User: My target is a bacterial acetyltransferase of the GNAT family, and I have a 94-residue minibinder for it.

Target: MDTIDIRVDPFPTQRMLSDLWRATWEIDGLADFQSVLTRSLTHVGAYLNDELVGFANMAWDGGVHAFLVDVCVHPDYRDGGIGQSMVDKAIEVARKRGVEKIHVDFEPHLRDFYLSCGFTPTDAGVLTIR

Starting binder: GEEYTEIVIEGEPIEFADREDALELAREVVEELDELLDELEEAGRDPEVTQRLQVVESEDPGAEAPYSVRMDGTLRARMSGATRRRLRRIFLDR

The predicted pose of the binder on its target:
């Protein structure tokens, strides 16, 4: 059985990330992933046979708050614990870097997933500005 | 000419005292690789790439250069000798 490899700050190519976005959300993703990843606290990739099958990004402002965004697992590889493994690794990096609070925003069907990762639900707001 | 080939790169890790320097190297490598891949794709070469870049922090609290960048990869495409040399420089000439 092939083993999932969880990599910290792997900087996947633009093409790898776009392919994962298309498989996961049917959109191409960002025009320039690398400028985003350089500003993040950390990002995590999940690989099977060197193919990117999962991704998570931990954004921050350099302080004690961080934001977990764009967590995705390729649809063919869901339900194998990959999402939790990536999120756990990202949390570990954030803790070592002095983060005290990690925030996440998720669609309702992902609630049990994020509760299992240790998040506590709270009220939040999202404003679309374009 | 251009022959179908597979290039395997296995480089020694590069160590840094500052995490930001390690991340900057990783970014530069992937941006140069992205540029090469775009050129190959535009030329109809159908590149297939793996890359195993990671920025790893040592568990040794006394390490003077605790951040290392591991840079391994493969690229399969029809490519020229100049392109093969460029690929090797992206991963190895740092």
């Amino acid at each position: 059985m092939d083993t999932i490899d969880i990599r910290v700050d792997p900087f996947p190519t633009q093409r790898m990330l776009s392919d994962l976005w298309r498989a996961t959300w049917e959109i191409d993703g960002l025009a320039d992933f690398q400028s985003v990843l350089t500003r993040s606290l950390t990002h995590v990739g999940a690989y099977l046979n060197d193919e990117l099958v999962g991704f998570a990004n931990m954004a921050w402002d350099g302080g004690v708050h961080a934001f977990l965004v764009d967590v995705c697992v390729h649809p063919d590889y869901r339900d194998g614990g990959i999402g939790q493994s990536m999120v756990d690794k990202a949390i570990e990096v954030a803790r070592k870097r002095g983060v005290e609070k990690i925030h996440v925003d998720f669609e309702p069907h992902l609630r049990d997933f994020y509760l299992s990762c240790g998040f506590t639900p709270t009220d939040a707001g999202v404003l679309t500005i374009r | 000419g251009e022959e179908y080939t597979e290039i395997v790169i296995e480089g020694e890790p590069i160590e840094f005292a500052d995490r930001e320097d390690a991340l900057e190297l990783a970014r530069e490598v992937v941006e140069e690789l992205d540029e090469l891949l775009d050129e190959l794709e535009e030329a109809g070469r159908d590149p297939e790439v793996t890359q195993r870049l990671q920025v790893v922090e040592s568990e040794d609290p006394g390490a003077e250069a605790p951040y290392s960048v591991r840079m391994d990869g493969t690229l399969r495409a029809r490519m020229s000798g100049a392109t093969r040399r460029r690929l090797r420089r992206i991963f190895l000439d740092r």

Where is the site?

Advisor: It centers on the target's loop from D9 to T13, with the strand before it, the helix after it, and nearby residues including Q34 and D50. The binder faces it with its first helix and third strand. All structures and outcomes here are model predictions, untested by experiment.

User: The first trial is L23M/Q51I. Binder L23 rests against target D9 and F11, while Q51 touches target M16 and hydrogen-bonds with R7 and the F11 backbone. Is binding tightened or loosened?

Advisor: Seemingly neither, in the model, so the starting binder remains the working design. M23 keeps the same partners, while I51 makes no lasting contact. The contacts don't explain why that loss costs so little.

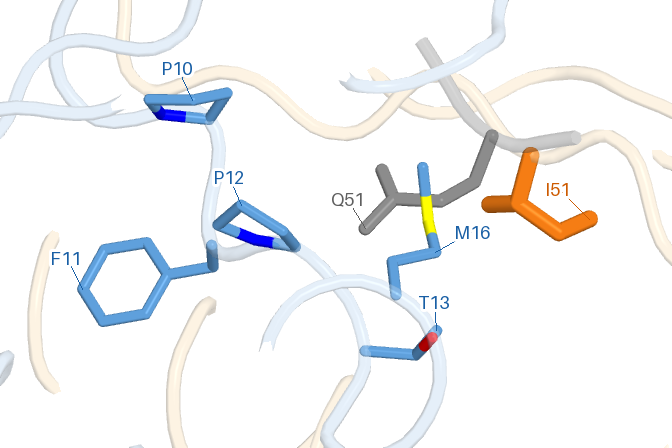
Q51I beside target P10, F11, P12, T13 and M16, with the old side chain gray, the new one orange and target residues blue. These views use one predicted model apiece and draw its polar contacts as dashes; the discussion ignores those that don't recur across predictions.

User: Binder R19 forms a salt bridge with target D9 and a hydrogen bond to the L41 backbone, close to R97. Quick check on R19Y: gain, loss, or wash?

Advisor: A predicted loss, and the binder can't be placed reliably. Tyrosine lacks the charge to pair with D9, which probably outweighs any relief from repulsion by R97. R19 stays.

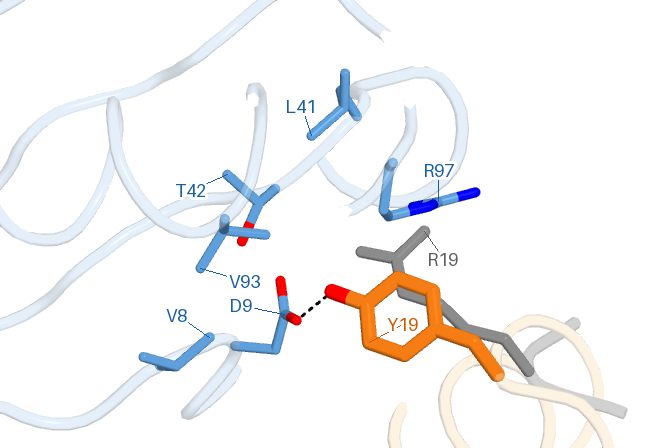
R19Y near target D9, L41 and R97.

User: Binder V55, in the third strand, pairs backbone to backbone with target V8 and touches D9. Does V55R sacrifice binding strength?

Advisor: Yes, a great deal of predicted strength, with no dependable docking position. Valine favors strands, and a long, charged arginine may disturb that pairing. V55 stays.

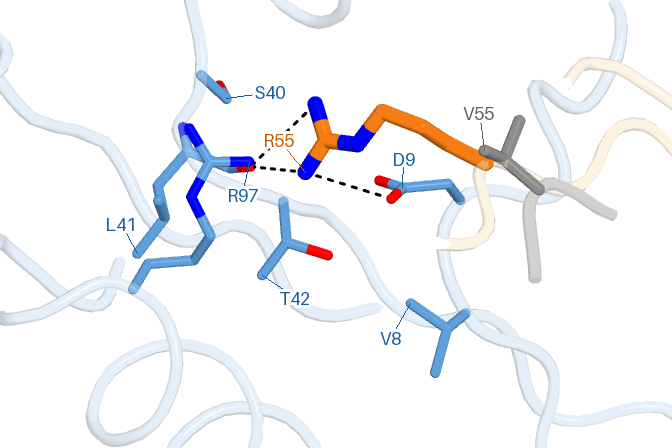
V55R near target V8, D9, L41 and R97.

User: Binder A26, in the helix, lies against target F11. Up, down, or flat: binding after A26I?

Advisor: Far down, as computed, so it is dropped. The binding arrangement becomes uncertain. Isoleucine branches right next to the backbone, which may fit poorly where the helix meets the aromatic ring.

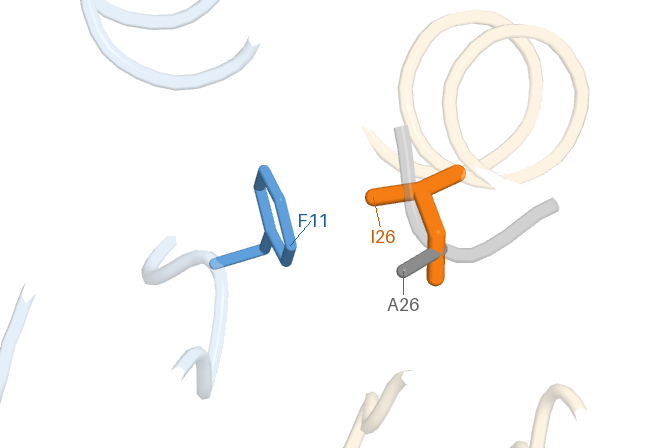
A26I beside target F11.

User: A26R/D34E changes that same alanine along with binder D34, which touches target T13 and Q14 and hydrogen-bonds to the Q14 backbone. If built, would it beat the working design?

Advisor: Probably not; it is predicted to fall far short, without a convincing complex. A charge against F11 could be costly, or glutamate could overreach the backbone bond, but the trial can't separate them. Neither is kept.

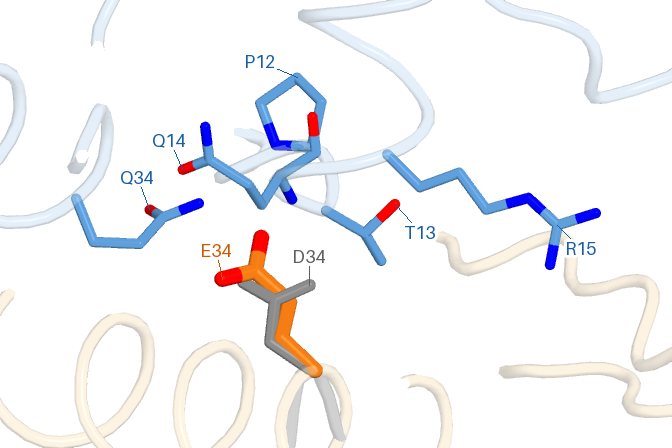
D34E, with the variant laid onto the earlier design's pose, near target T13, Q14 and R15.

User: With A26L, again replacing the alanine against target F11, is binding tightened or loosened?

Advisor: Tightened, by the look of the prediction, and L26 joins the working design. It still meets F11, although a few contacts elsewhere lapse, including binder L53 with that ring. Leucine branches farther out than isoleucine and suits helices, so it plausibly covers the ring without strain.

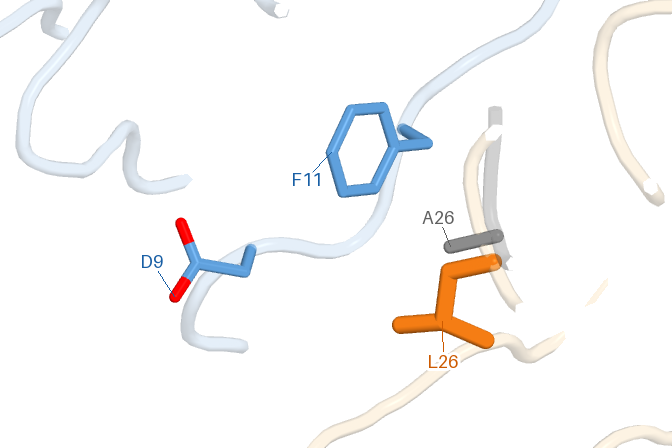
A26L beside target D9 and F11.

User: Binder V49, in the third strand, only grazes target M16. Is V49M a gain, loss, or wash?

Advisor: A large predicted loss, leaving the binder's placement unresolved. So faint a contact doesn't explain it; perhaps valine supports the binder's own strand. V49 stays.

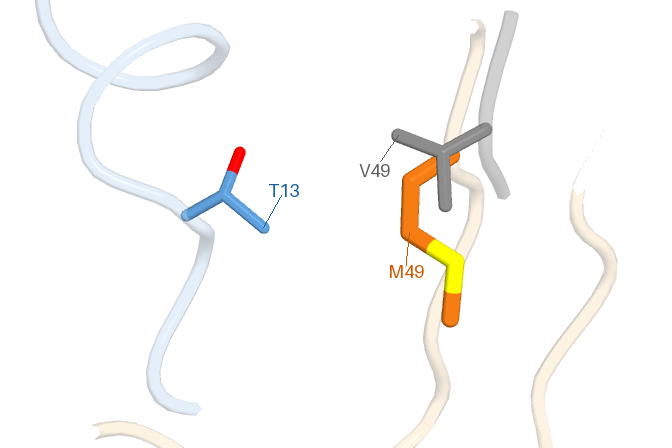
V49M near target T13.

User: Binder R27, in the helix, leans on target F11 and T38. Does R27S sacrifice binding strength?

Advisor: No, predicted strength improves, and S27 is carried forward. Serine keeps the F11 contact and gives up T38. Removing a bulky, flexible charge may let the helix settle more comfortably by the ring.

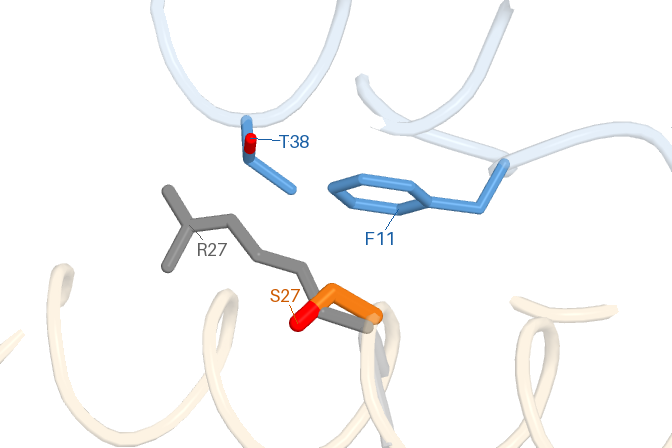
R27S near target F11 and T38.

User: Binder Q51 now touches target T13 and M16, besides bonding with R7 and the F11 backbone. Up, down, or flat after Q51F?

Advisor: Sharply down in the model, which finds no trustworthy fit, so Q51 stays. Isoleucine was tolerated here alongside L23M, so the ring's bulk seems a likelier cause than lost hydrogen bonding alone.

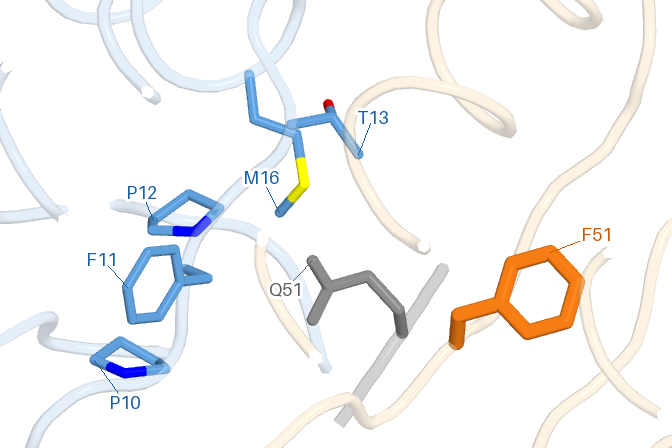
Q51F near target F11, T13 and M16.

User: In the binder's helix, V30 touches target F11, T13 and Q34, and L37 touches T13. Assuming V30T/L37D were built, would it bind better than the working design?

Advisor: Most likely yes, by prediction, and both are kept. T30 retains valine's contacts and adds a hydrogen bond to the F11 backbone, while D37 trades T13 for a salt bridge with target R15. Either new polar pairing could account for the gain.

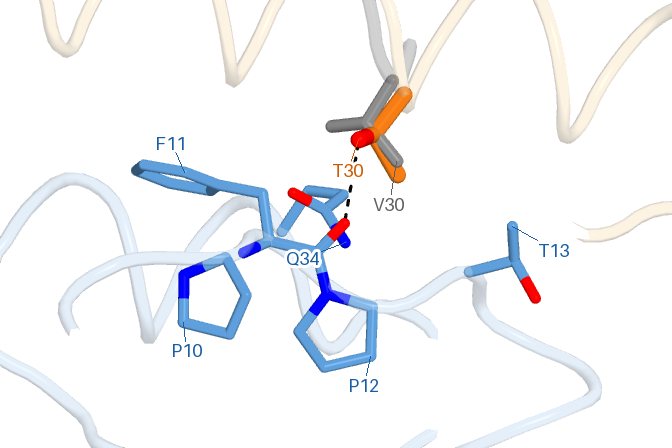
V30T near target F11, T13 and Q34.

User: Next is E24A/D37L/T50K. Binder E24 has no regular partner on the target, D37 pairs with target R15, and T50 brushes target D50. Is binding tightened or loosened?

Advisor: Greatly loosened, as modelled, so none is kept. A24 remains out of contact, K50 rests against D50, and L37 bonds to R15 only through its own backbone. The lost salt bridge is the main suspect, though it isn't isolated.

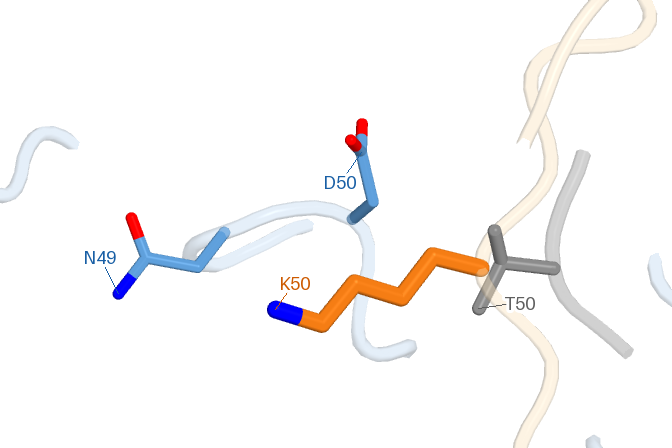
T50K near target N49 and D50.

User: D21E/D37Y changes binder D21, which has no stable target contact, and again the aspartate paired with target R15. Gain, loss, or wash?

Advisor: A heavy computed loss, and both are discarded. E21 still engages nothing, and Y37 lies against R15 without balancing its charge. That again suggests the acid matters at position 37.

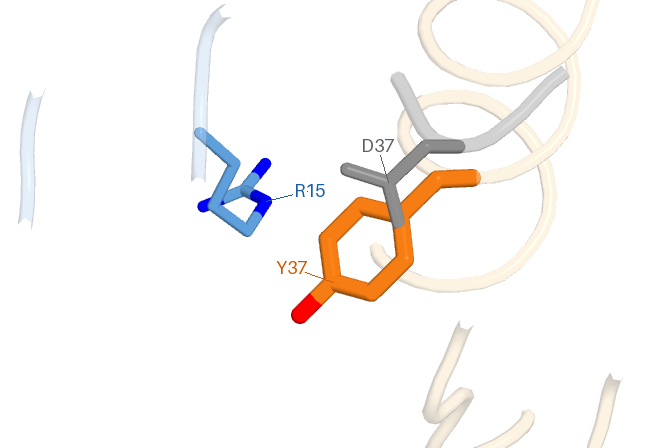
D37Y beside target R15.

User: Binder D34 sits against target T13 and Q14, T50 skims target D50, and Q54 currently lacks a steady partner. Does D34N/T50K/Q54E sacrifice binding strength?

Advisor: No, it is expected to improve, and all three enter the working design. N34 preserves aspartate's contacts, including the Q14 backbone bond, and E54 stays unengaged. K50 meets D50 and forms a salt bridge with target E51. Lysine plausibly suits that acidic patch, but it can't take sole credit.

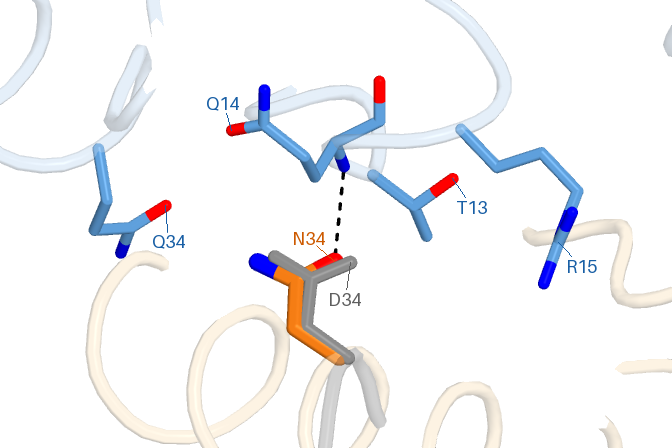
D34N near target T13, Q14, R15 and Q34.

User: Binder T30 bonds to the target's F11 backbone and touches F11, T13 and Q34, while V49 just reaches target T13 and M16. Up, down, or flat after T30A/V49Y?

Advisor: Far down, the model says, so neither is adopted. A30 keeps only its packing against F11, and Y49 merely grazes target R15. Losing threonine's hydroxyl and reach may hurt, as may replacing V49, which fared badly before.

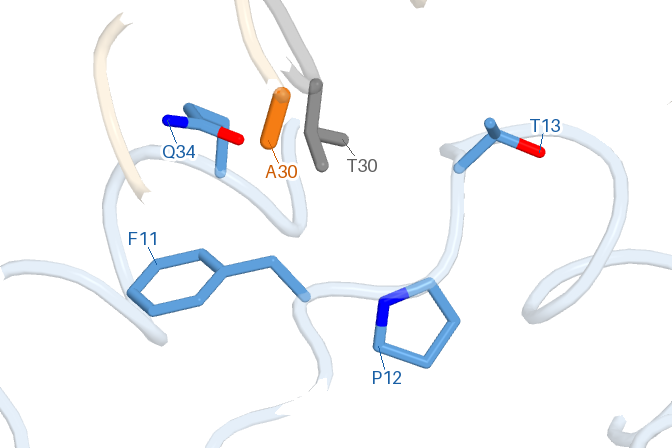
T30A near target F11, T13 and Q34.

User: Binder E31 lightly touches target Q34, E41 forms a salt bridge with target R15, and L53 rests on target P10. If built, would E31Q/E41L/L53V outdo the working design?

Advisor: Probably not; predicted binding falls far short, and all three are dropped. Q31 and V53 keep their predecessors' contacts, but L41 hardly reaches R15. The missing charge pair is the likeliest cause, though the other replacements may contribute.

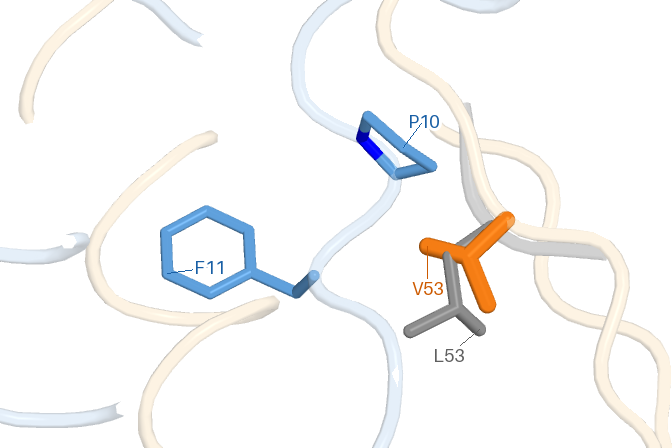
L53V beside target P10 and F11.

User: T30L/D37L replaces the binder's threonine bonded to target F11 and its aspartate paired with target R15. Is binding tightened or loosened?

Advisor: Much loosened, going by the prediction, and the working design stands. L30 touches the same residues as threonine without the hydrogen bond, and binder L37 returns to target T13 without the salt bridge. Binder N34 also loses its packing against T13 and Q14. Nonpolar contact apparently can't stand in for both polar links.

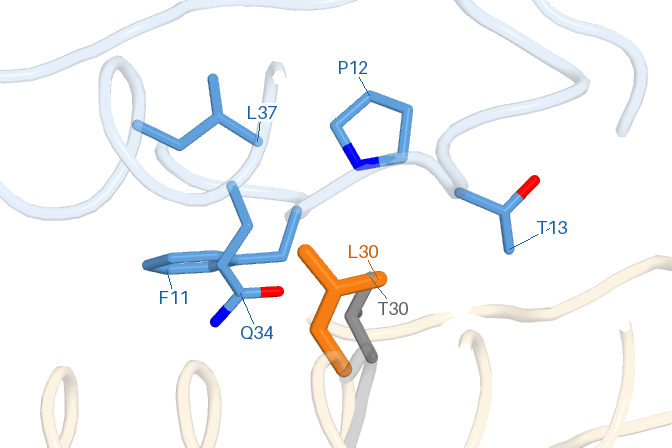
T30L near target F11, P12, T13 and Q34.

User: Which design comes out best overall?

Advisor: The one carrying A26L/R27S/V30T/D34N/L37D/T50K/Q54E. It is predicted to bind far better than the start, and its interface is modelled with confidence.

Final binder: GEEYTEIVIEGEPIEFADREDALELLSEVTEELNELDDELEEAGRDPEVKQRLEVVESEDPGAEAPYSVRMDGTLRARMSGATRRRLRRIFLDR

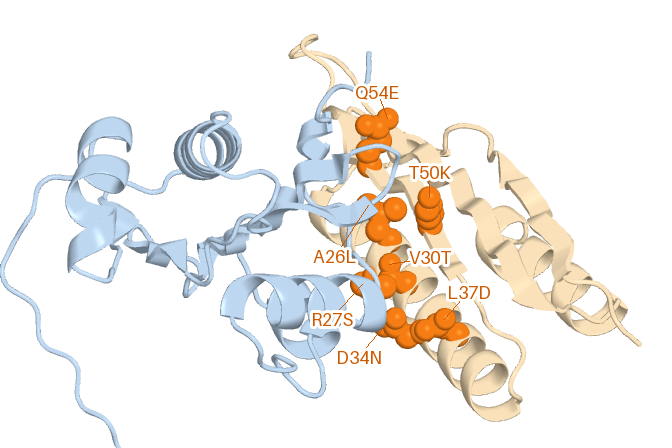
The whole final complex, with the target pale blue, the binder pale orange and side chains that differ from the start as orange spheres.

User: So what does this target want from a binder?

Advisor: The predictions favor a helix that covers target F11 with nonpolar side chains at binder positions 23 and 26, particularly leucine at 26, beside a small serine at 27. Around that patch they favor hydrogen bonds to the target's backbone, from binder T30 and Q51 to F11 and from N34 to Q14. Farther out, they favor complementary charges: binder R19 for target D9, acids at 37 and 41 for target R15, and K50 and R52 for the target's acidic D5, D50 and E51. Several of these preferences rest on grouped replacements, and R52 was never varied.

In the binder, they argue against isoleucine and perhaps arginine at 26, tyrosine at 19, phenylalanine at 51, and longer side chains in place of the strand valines at 49 and 55. Above all, they favor keeping the polar links, since every variant that gave up T30 or either acid facing target R15 is predicted to bind far worse.